Substitutions in a nanobody directed at a bacterial DUF2218 protein

A long, positively charged arginine stands out from one strand of the target, a bacterial DUF2218 domain-containing protein, at a site otherwise rich in prolines, small residues and glutamates. All structures and binding outcomes described here came from computation, and none was measured.

Target sequence: MKYFHRTHVSPDQAIRKAAAFFAPRLPPVEEGARRRRFAGPIGRLTVTVLAEGGHYTLVTVETDQPGESEIDKLAKRFLAVVHTMEEPTHVLRGSY

Starting nanobody: EVQLVESGGGLVQAGGSLRLSCVASGIIVRSRPMAWYRQPPGNERDWVATINGDKIFLADSVKGRFTVSRDNAKNTLYLQMNSLEPEDTATYYCWDLNNRIWGQGTLVTVSS

Folding the sequences together gives this model.
């Protein structure tokens, strides 16, 4: 399965978070500035980050399993963590 | 057919050393992503180490004590275990990441 999220978190911050999130859960098999891979008995997971237009980071998580597996649940939890890494912003009309 | 055969386990005193071997057939170990896992008695399998290309990843519990290497001529993966502790008592498994295949395991018993 393939999951993605766009965020204002930098590519470097997103990759560091991926390493910290997955290390206690799934063994590392590849390190990189824009890609990290993890693999264990529950499956394989690849995180990639891509800067888009200078404003966003596209965070992509791909698993080797069909959805609803344990590893796909980890992928979704990680993306929820990436979402919460953005500081809460006060979004008021005219206050930007 | 892919087969992995672990050997080199046995009884060793705390503080001792062992080298485990994993002989592969049906695959070539050179540069291949492979791992060591262990299963303590009555527990789940725990990750110990991974080798991928020239990169080695170790679990925190074994850093500084264990190393991984391979002999491409013998198509063999090694786990060198030093400063063994009773907590290292387990059945040790070689694992091929690409085919998701386990070896049969080799028992390591560390006595106090």
């Amino acid at each position: 399965m393939k999951y993605f999220h766009r965020t204002h978190v930098s590519p470097d911050q997103a990759i560091r978070k991926a390493a910290a999130f997955f290390a206690p859960r799934l063994p590392p098999v590849e390190e990189g500035a824009r890609r990290r891979r993890f693999a264990g008995p529950i499956g394989r997971l690849t995180v990639t980050v891509l800067a888009e237009g200078g404003h966003y980071t596209l965070v992509t998580v791909e698993t080797d399993q069909p959805g609803e597996s344990e590893i796909d649940k980890l992928a979704k939890r990680f993306l929820a963590v990436v979402h919460t890494m953005e500081e809460p912003t006060h979004v008021l009309r005219g206050s930007y | 057919e892919v087969q992995l055969v672990e050997s080199g386990g046995g009884l060793v005193q705390a503080g001792g050393s062992l080298r485990l071997s994993c002989v592969a057939s049906g695959i070539i170990v050179r540069s291949r992503p492979m791992a060591w896992y262990r299963q303590p008695p009555g527990n789940e399998r725990d990750w110990v180490a991974t080798i991928n290309g020239d990169k080695i990843f170790l679990a925190d519990s074994v850093k500084g004590r264990f190393t991984v290497s391979r002999d491409n001529a013998k198509n063999t993966l090694y786990l060198q275990m030093n400063s063994l502790e009773p907590e290292d008592t387990a059945t040790y498994y070689c694992w091929d990441l690409n085919n998701r295949i386990w070896g049969q395991g080799t028992l390591v018993t560390v006595s106090s």

Residues were numbered sequentially along each chain, not by an antibody scheme. That arginine, Arg44, was hydrogen-bonded to the nanobody's CDR3, while CDR2 lay against the target loop from Pro28 to Glu31 and framework aromatics covered target prolines. Each trial altered the running best, initially the starting nanobody.

Trial 1 changed CDR3 arginine 100 to histidine and left predicted binding about level. The arginine had formed a hydrogen bond to the backbone of target Pro41 and a salt bridge with Asp64, whereas histidine only grazed the site. Those bonds apparently contributed little here, and arginine was kept.

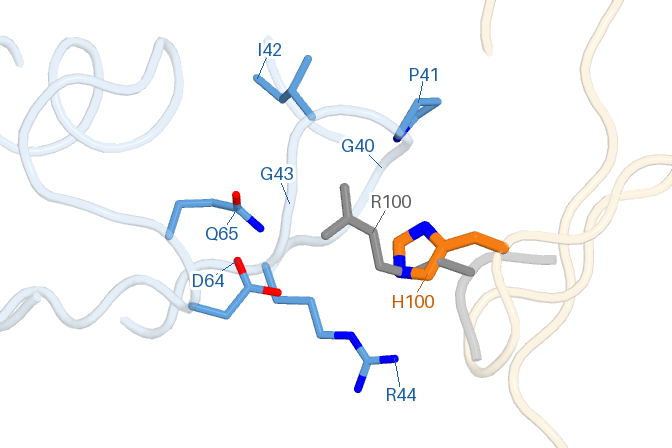
Arginine 100 to histidine near target Pro41, Arg44 and Asp64, with the old side chain gray, the new one orange and target residues blue. Here and below, any dashes link polar atoms that lie close in one sampled model; the text counts only contacts that most of the models share.

In trial 2, CDR3 asparagine 98 to isoleucine made no appreciable difference to computed binding. Isoleucine could not replace the asparagine's hydrogen bond to target Arg44 and found no lasting contact, suggesting that the bond was dispensable. The running best stood.

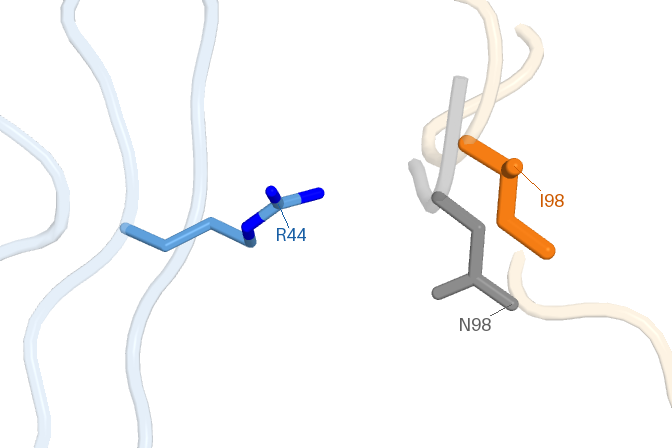
Asparagine 98 to isoleucine near target Arg44.

Trial 3 paired CDR2 phenylalanine 57 to methionine with arginine 100 to tryptophan, and scored far below the running best. The model could not place the variant reliably. Losing the flat ring that lay along target Pro28 to Glu31 may have been responsible, but so may the bulky tryptophan.

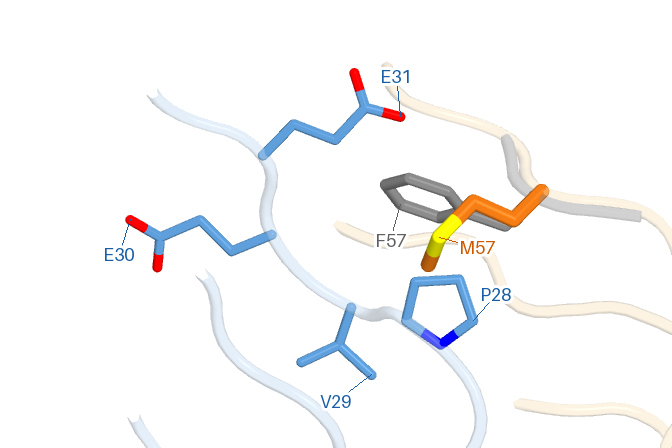
Phenylalanine 57 to methionine, overlaid on the earlier pose beside target Pro28 to Glu31.

CDR3 leucine 97 to arginine, in trial 4, was predicted to destabilize the complex severely. Leucine had rested on target Val29 and Ala39, with its backbone hydrogen-bonded to Arg44. No dependable pose remained, plausibly because the new positive charge repelled Arg44.

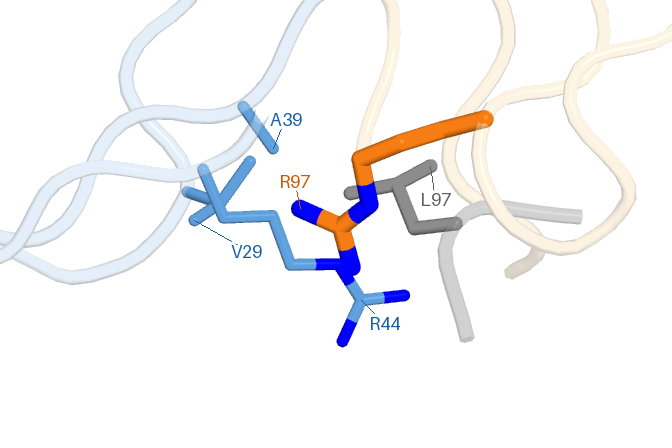
Leucine 97 to arginine near target Val29, Ala39 and Arg44.

Trial 5 combined leucine 97 to glutamate with asparagine 98 to aspartate, for a predicted gain. Glutamate gave up target Val29 but kept the Ala39 contact and the backbone bond, and added a salt bridge to Arg44, which the aspartate only brushed. Nanobody Arg100 also gained a bond to the backbone of target Gly40. Charge pairing was a likely explanation, although neither substitution was tested alone. Both entered the running best.

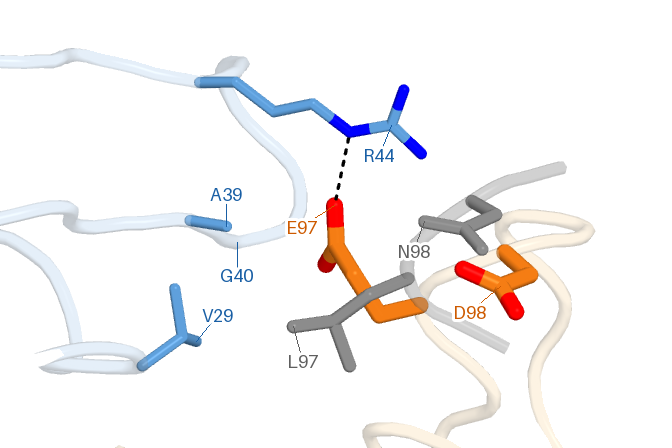
Leucine 97 to glutamate and asparagine 98 to aspartate near target Ala39 and Arg44.

With CDR2 threonine 50 to phenylalanine and glutamate 97 to glutamine in trial 6, computed binding went down sharply, and the pose became uncertain. Glutamine removed the charge that had paired with target Arg44. Phenylalanine may also have crowded the target's Pro27 to Val29, which threonine had only skimmed.

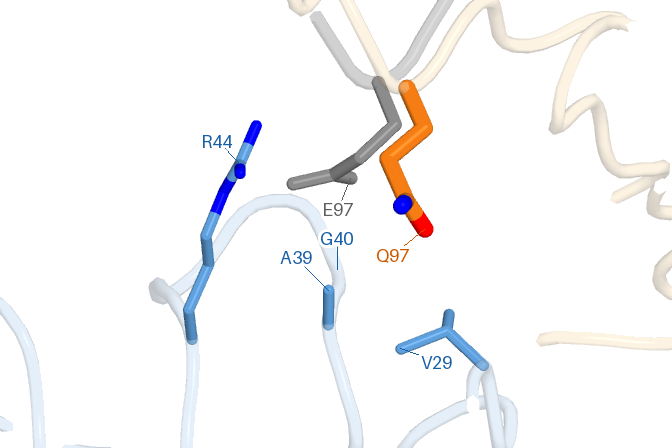
Glutamate 97 to glutamine near target Ala39 and Arg44.

Trial 7 changed CDR3 tryptophan 95 to proline and glutamate 97 to aspartate, giving a large predicted loss. No convincing arrangement of the complex emerged. Proline removed the ring that had covered target Pro41 and could have distorted the base of CDR3, while aspartate shortened the acid facing Arg44.

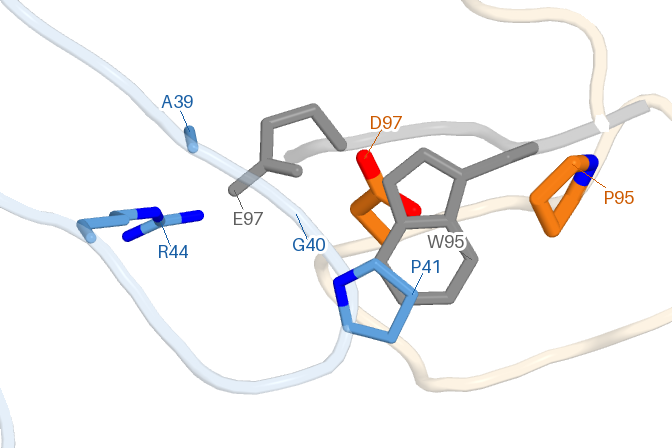
Glutamate 97 to aspartate and tryptophan 95 to proline, overlaid on the earlier pose near target Pro41 and Arg44.

In trial 8, CDR1 proline 33 to valine together with glutamate 97 to aspartate was predicted to stabilize the complex. Aspartate no longer lay against target Ala39 but retained the backbone bond and salt bridge to Arg44. Valine lightly touched target Val29, where proline had made no steady contact. The credit could not be divided, but aspartate was evidently tolerated, implicating the proline in trial 7. Both substitutions were carried forward.

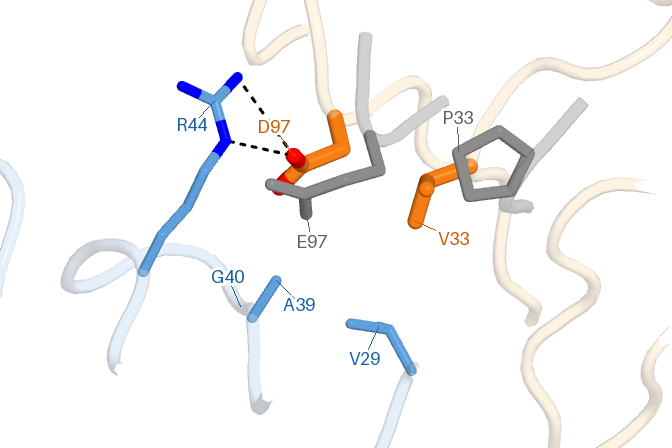
Glutamate 97 to aspartate and proline 33 to valine near target Val29 and Arg44.

Phenylalanine 57 to aspartate with arginine 100 to glutamine made the trial 9 variant much less likely to bind, by the model. Its position on the target was unresolved. Aspartate replaced a ring with a negative charge near target Glu30 and Glu31, and glutamine replaced a side chain that by then was bonded to the Gly40 and Pro41 backbone. Either could have contributed.

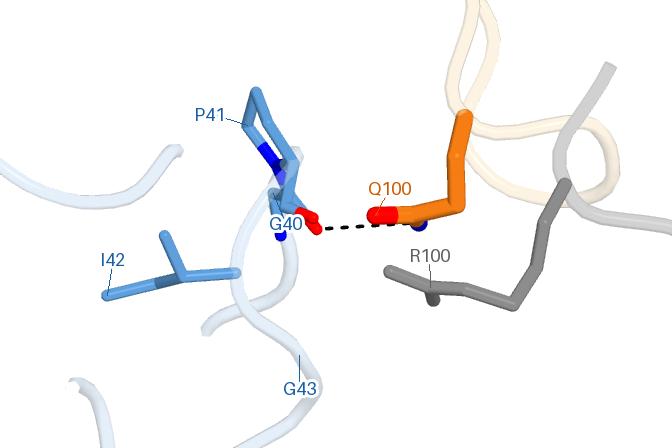
Arginine 100 to glutamine near target Gly40 and Pro41.

Trial 10, phenylalanine 57 to arginine alone, scored far below the running best and yielded no trustworthy pose. A positive charge might have complemented target Glu30 and Glu31, but the result suggested that this loop favored a flat, nonpolar partner. It also showed that a substitution here could suffice for a large predicted loss.

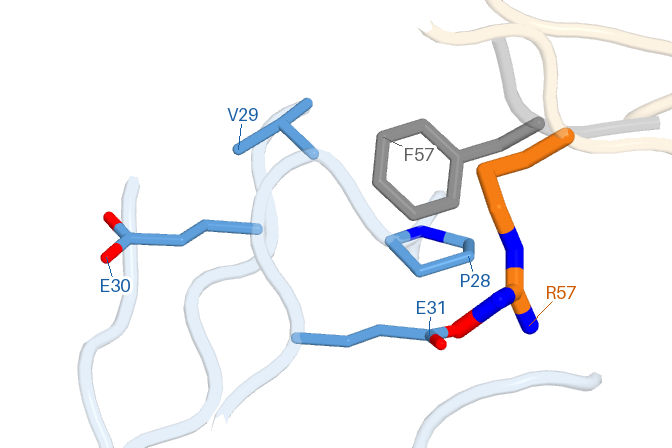
Phenylalanine 57 to arginine beside target Pro28 to Glu31.

Trial 11 changed CDR1 arginine 30 to serine and aspartate 97 to leucine, and computed binding fell steeply. Position 30 of the nanobody had no stable target contact in either form. Leucine lay against target Ala39 and Arg44 but lacked the salt bridge and backbone bond. Nanobody Arg100 also left target Gly40 and Pro41 for Asp64. The contacts pointed to position 97, although the serine's effect was not isolated.

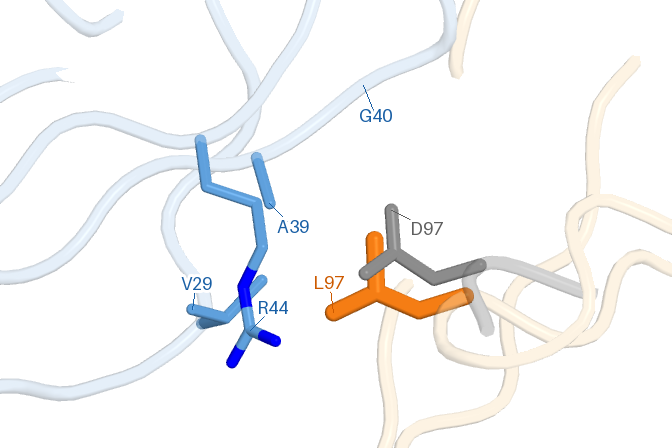
Aspartate 97 to leucine near target Ala39 and Arg44.

Aspartate 97 to serine gave a predicted loss in trial 12. Serine made only glancing contact with target Ala39 and Arg44, and nanobody Arg100 again lost its hold on Gly40 and Pro41. This single substitution supported the inference that the acid both paired with Arg44 and helped position CDR3.

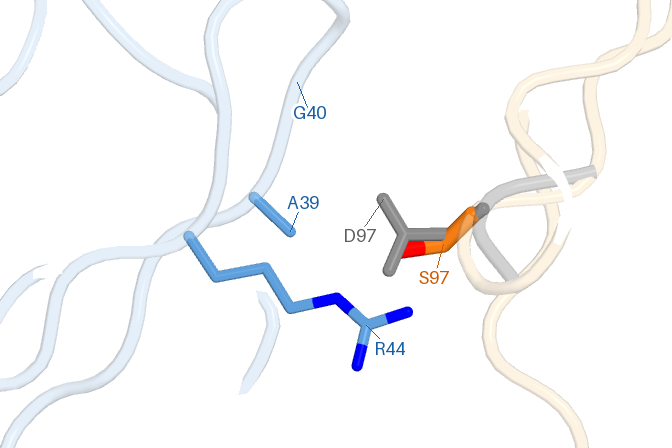
Aspartate 97 to serine near target Ala39 and Arg44.

In trial 13, phenylalanine 57 to glycine with arginine 100 to tyrosine was predicted to destabilize the complex greatly. The model found no settled pose. Glycine left no side chain to cover target Pro28 to Glu31, and tyrosine's separate effect was unknown.

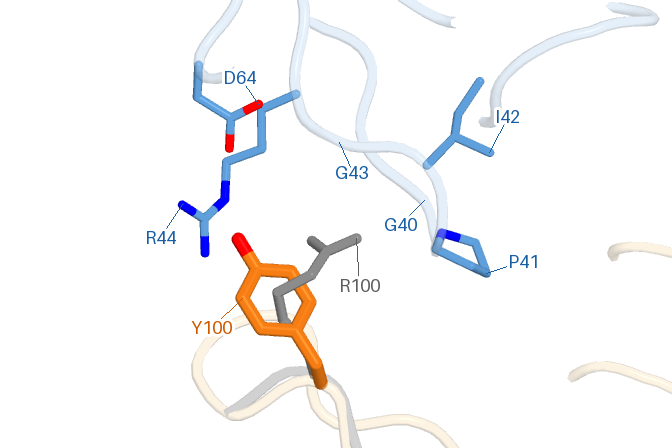
Arginine 100 to tyrosine, overlaid on the earlier pose near target Gly40, Pro41 and Asp64.

Trial 14 joined phenylalanine 57 to leucine with arginine 100 to aspartate, for a large predicted loss. Placement was again unreliable. Leucine kept the nonpolar character without the flat ring, but the charge reversal at position 100 prevented a firm conclusion about shape.

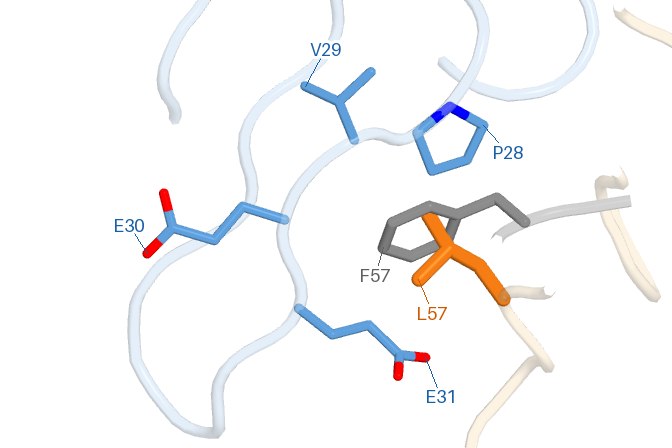
Phenylalanine 57 to leucine beside target Pro28 to Glu31.

Computed binding went up in trial 15, with threonine 50 to valine. Exchanging a hydroxyl for a methyl group turned a faint contact into packing against target Pro27, plausibly a better match for that nonpolar ring. Framework Trp47 gained a hydrogen bond to the backbone of target Ala23, and nanobody Trp95 settled against Gly40. This variant became the running best.

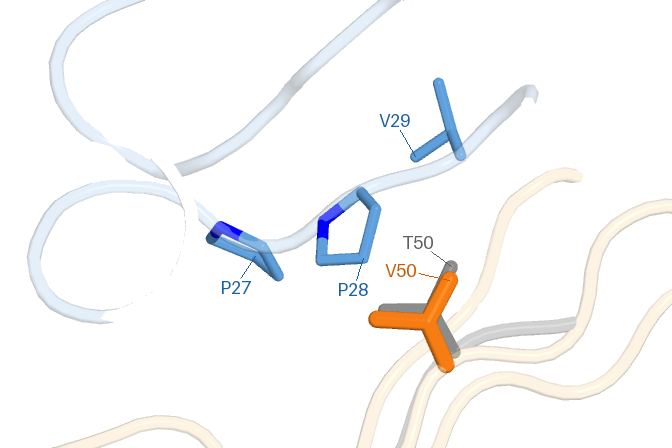
Threonine 50 to valine near target Pro27, Pro28 and Val29.

Trial 16, valine 50 to isoleucine, scored below the running best. Isoleucine still met target Pro27, but nanobody Trp95 lost contact with Gly40. The extra carbon may have nudged the two surfaces apart, and valine was retained.

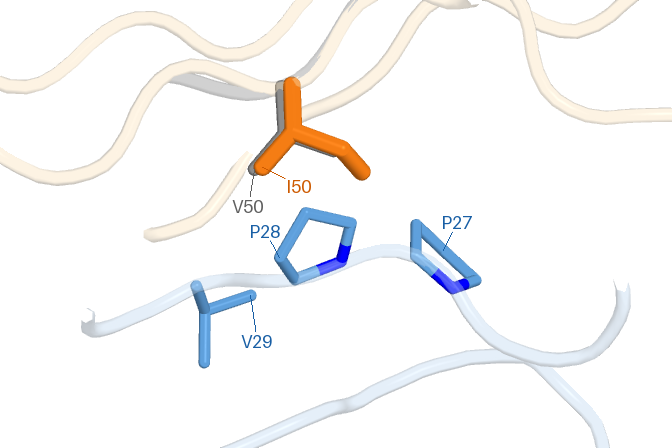
Valine 50 to isoleucine near target Pro27, Pro28 and Val29.

Aspartate 98 to histidine with arginine 100 to leucine, in trial 17, was less likely to bind, by the model. Both new residues merely brushed target Arg44, and the bonds from position 100 to the Gly40 and Pro41 backbone disappeared. Losing those bonds, or the negative charge near Arg44, may have outweighed a new contact between nanobody Val50 and target Val29.

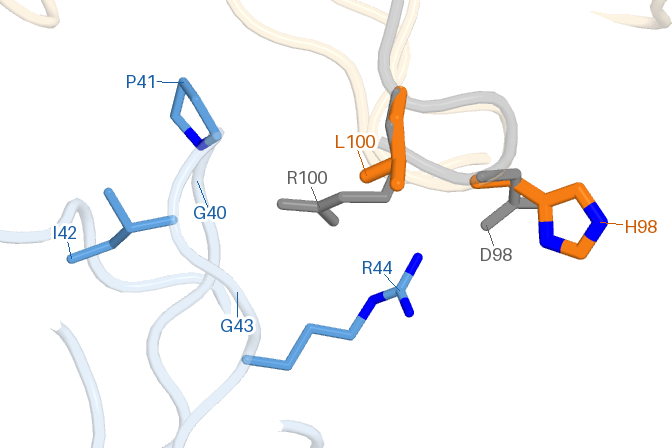
Arginine 100 to leucine and aspartate 98 to histidine near target Gly40, Pro41 and Arg44.

Trial 18 combined valine 50 to asparagine with phenylalanine 57 to tyrosine and produced a predicted loss. Asparagine left target Pro27 to touch Val29 and bond with the Pro28 backbone, while tyrosine kept the ring's contacts except Glu30. Nanobody Asp98 gained a salt bridge to target Arg44, but Trp47 lost its bond to Ala23. The new polar contacts apparently did not compensate, and neither substitution could be singled out.

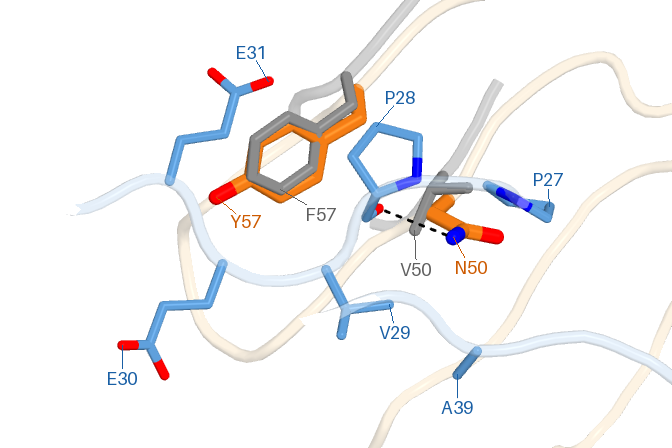
Phenylalanine 57 to tyrosine and valine 50 to asparagine beside target Pro27 to Glu31.

The best design overall came from trial 15 and carried Val33, Val50, Asp97 and Asp98. It scored far above the starting nanobody, with a confidently modelled interface.

Final nanobody: EVQLVESGGGLVQAGGSLRLSCVASGIIVRSRVMAWYRQPPGNERDWVAVINGDKIFLADSVKGRFTVSRDNAKNTLYLQMNSLEPEDTATYYCWDDDNRIWGQGTLVTVSS

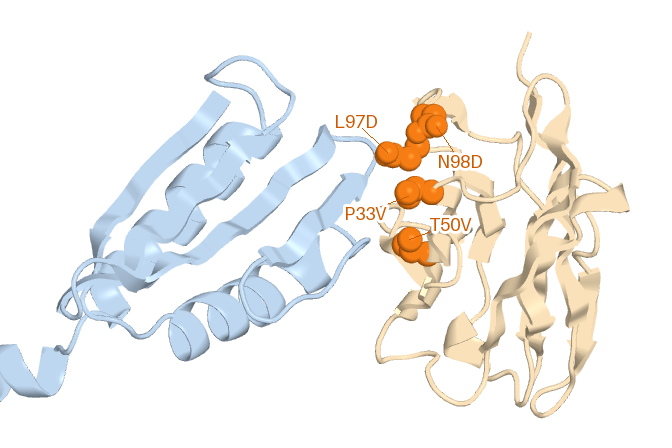
The whole final complex, with the target pale blue, the nanobody pale orange and side chains that differ from the start as orange spheres.

For this target, the predictions favored an acid at nanobody position 97 to pair with target Arg44, phenylalanine at 57 along the loop from Pro28 to Glu31, and a small nonpolar valine at 50 against Pro27. The nanobody's Tyr37, Trp95 and Trp102 covered target Pro41, Trp47 covered Pro27 and Pro28, and Asn52 bonded to the Val29 backbone, although none was varied alone. Arginine at 100 reached the target backbone in the best design, but had been replaceable by histidine at the start. Val33 and Asp98 were adopted only in combinations, so their own value remained uncertain.

The predictions argued against a positive or uncharged side chain at 97, removal of the ring at 57, anything bulkier than valine at 50 and, probably, proline at 95.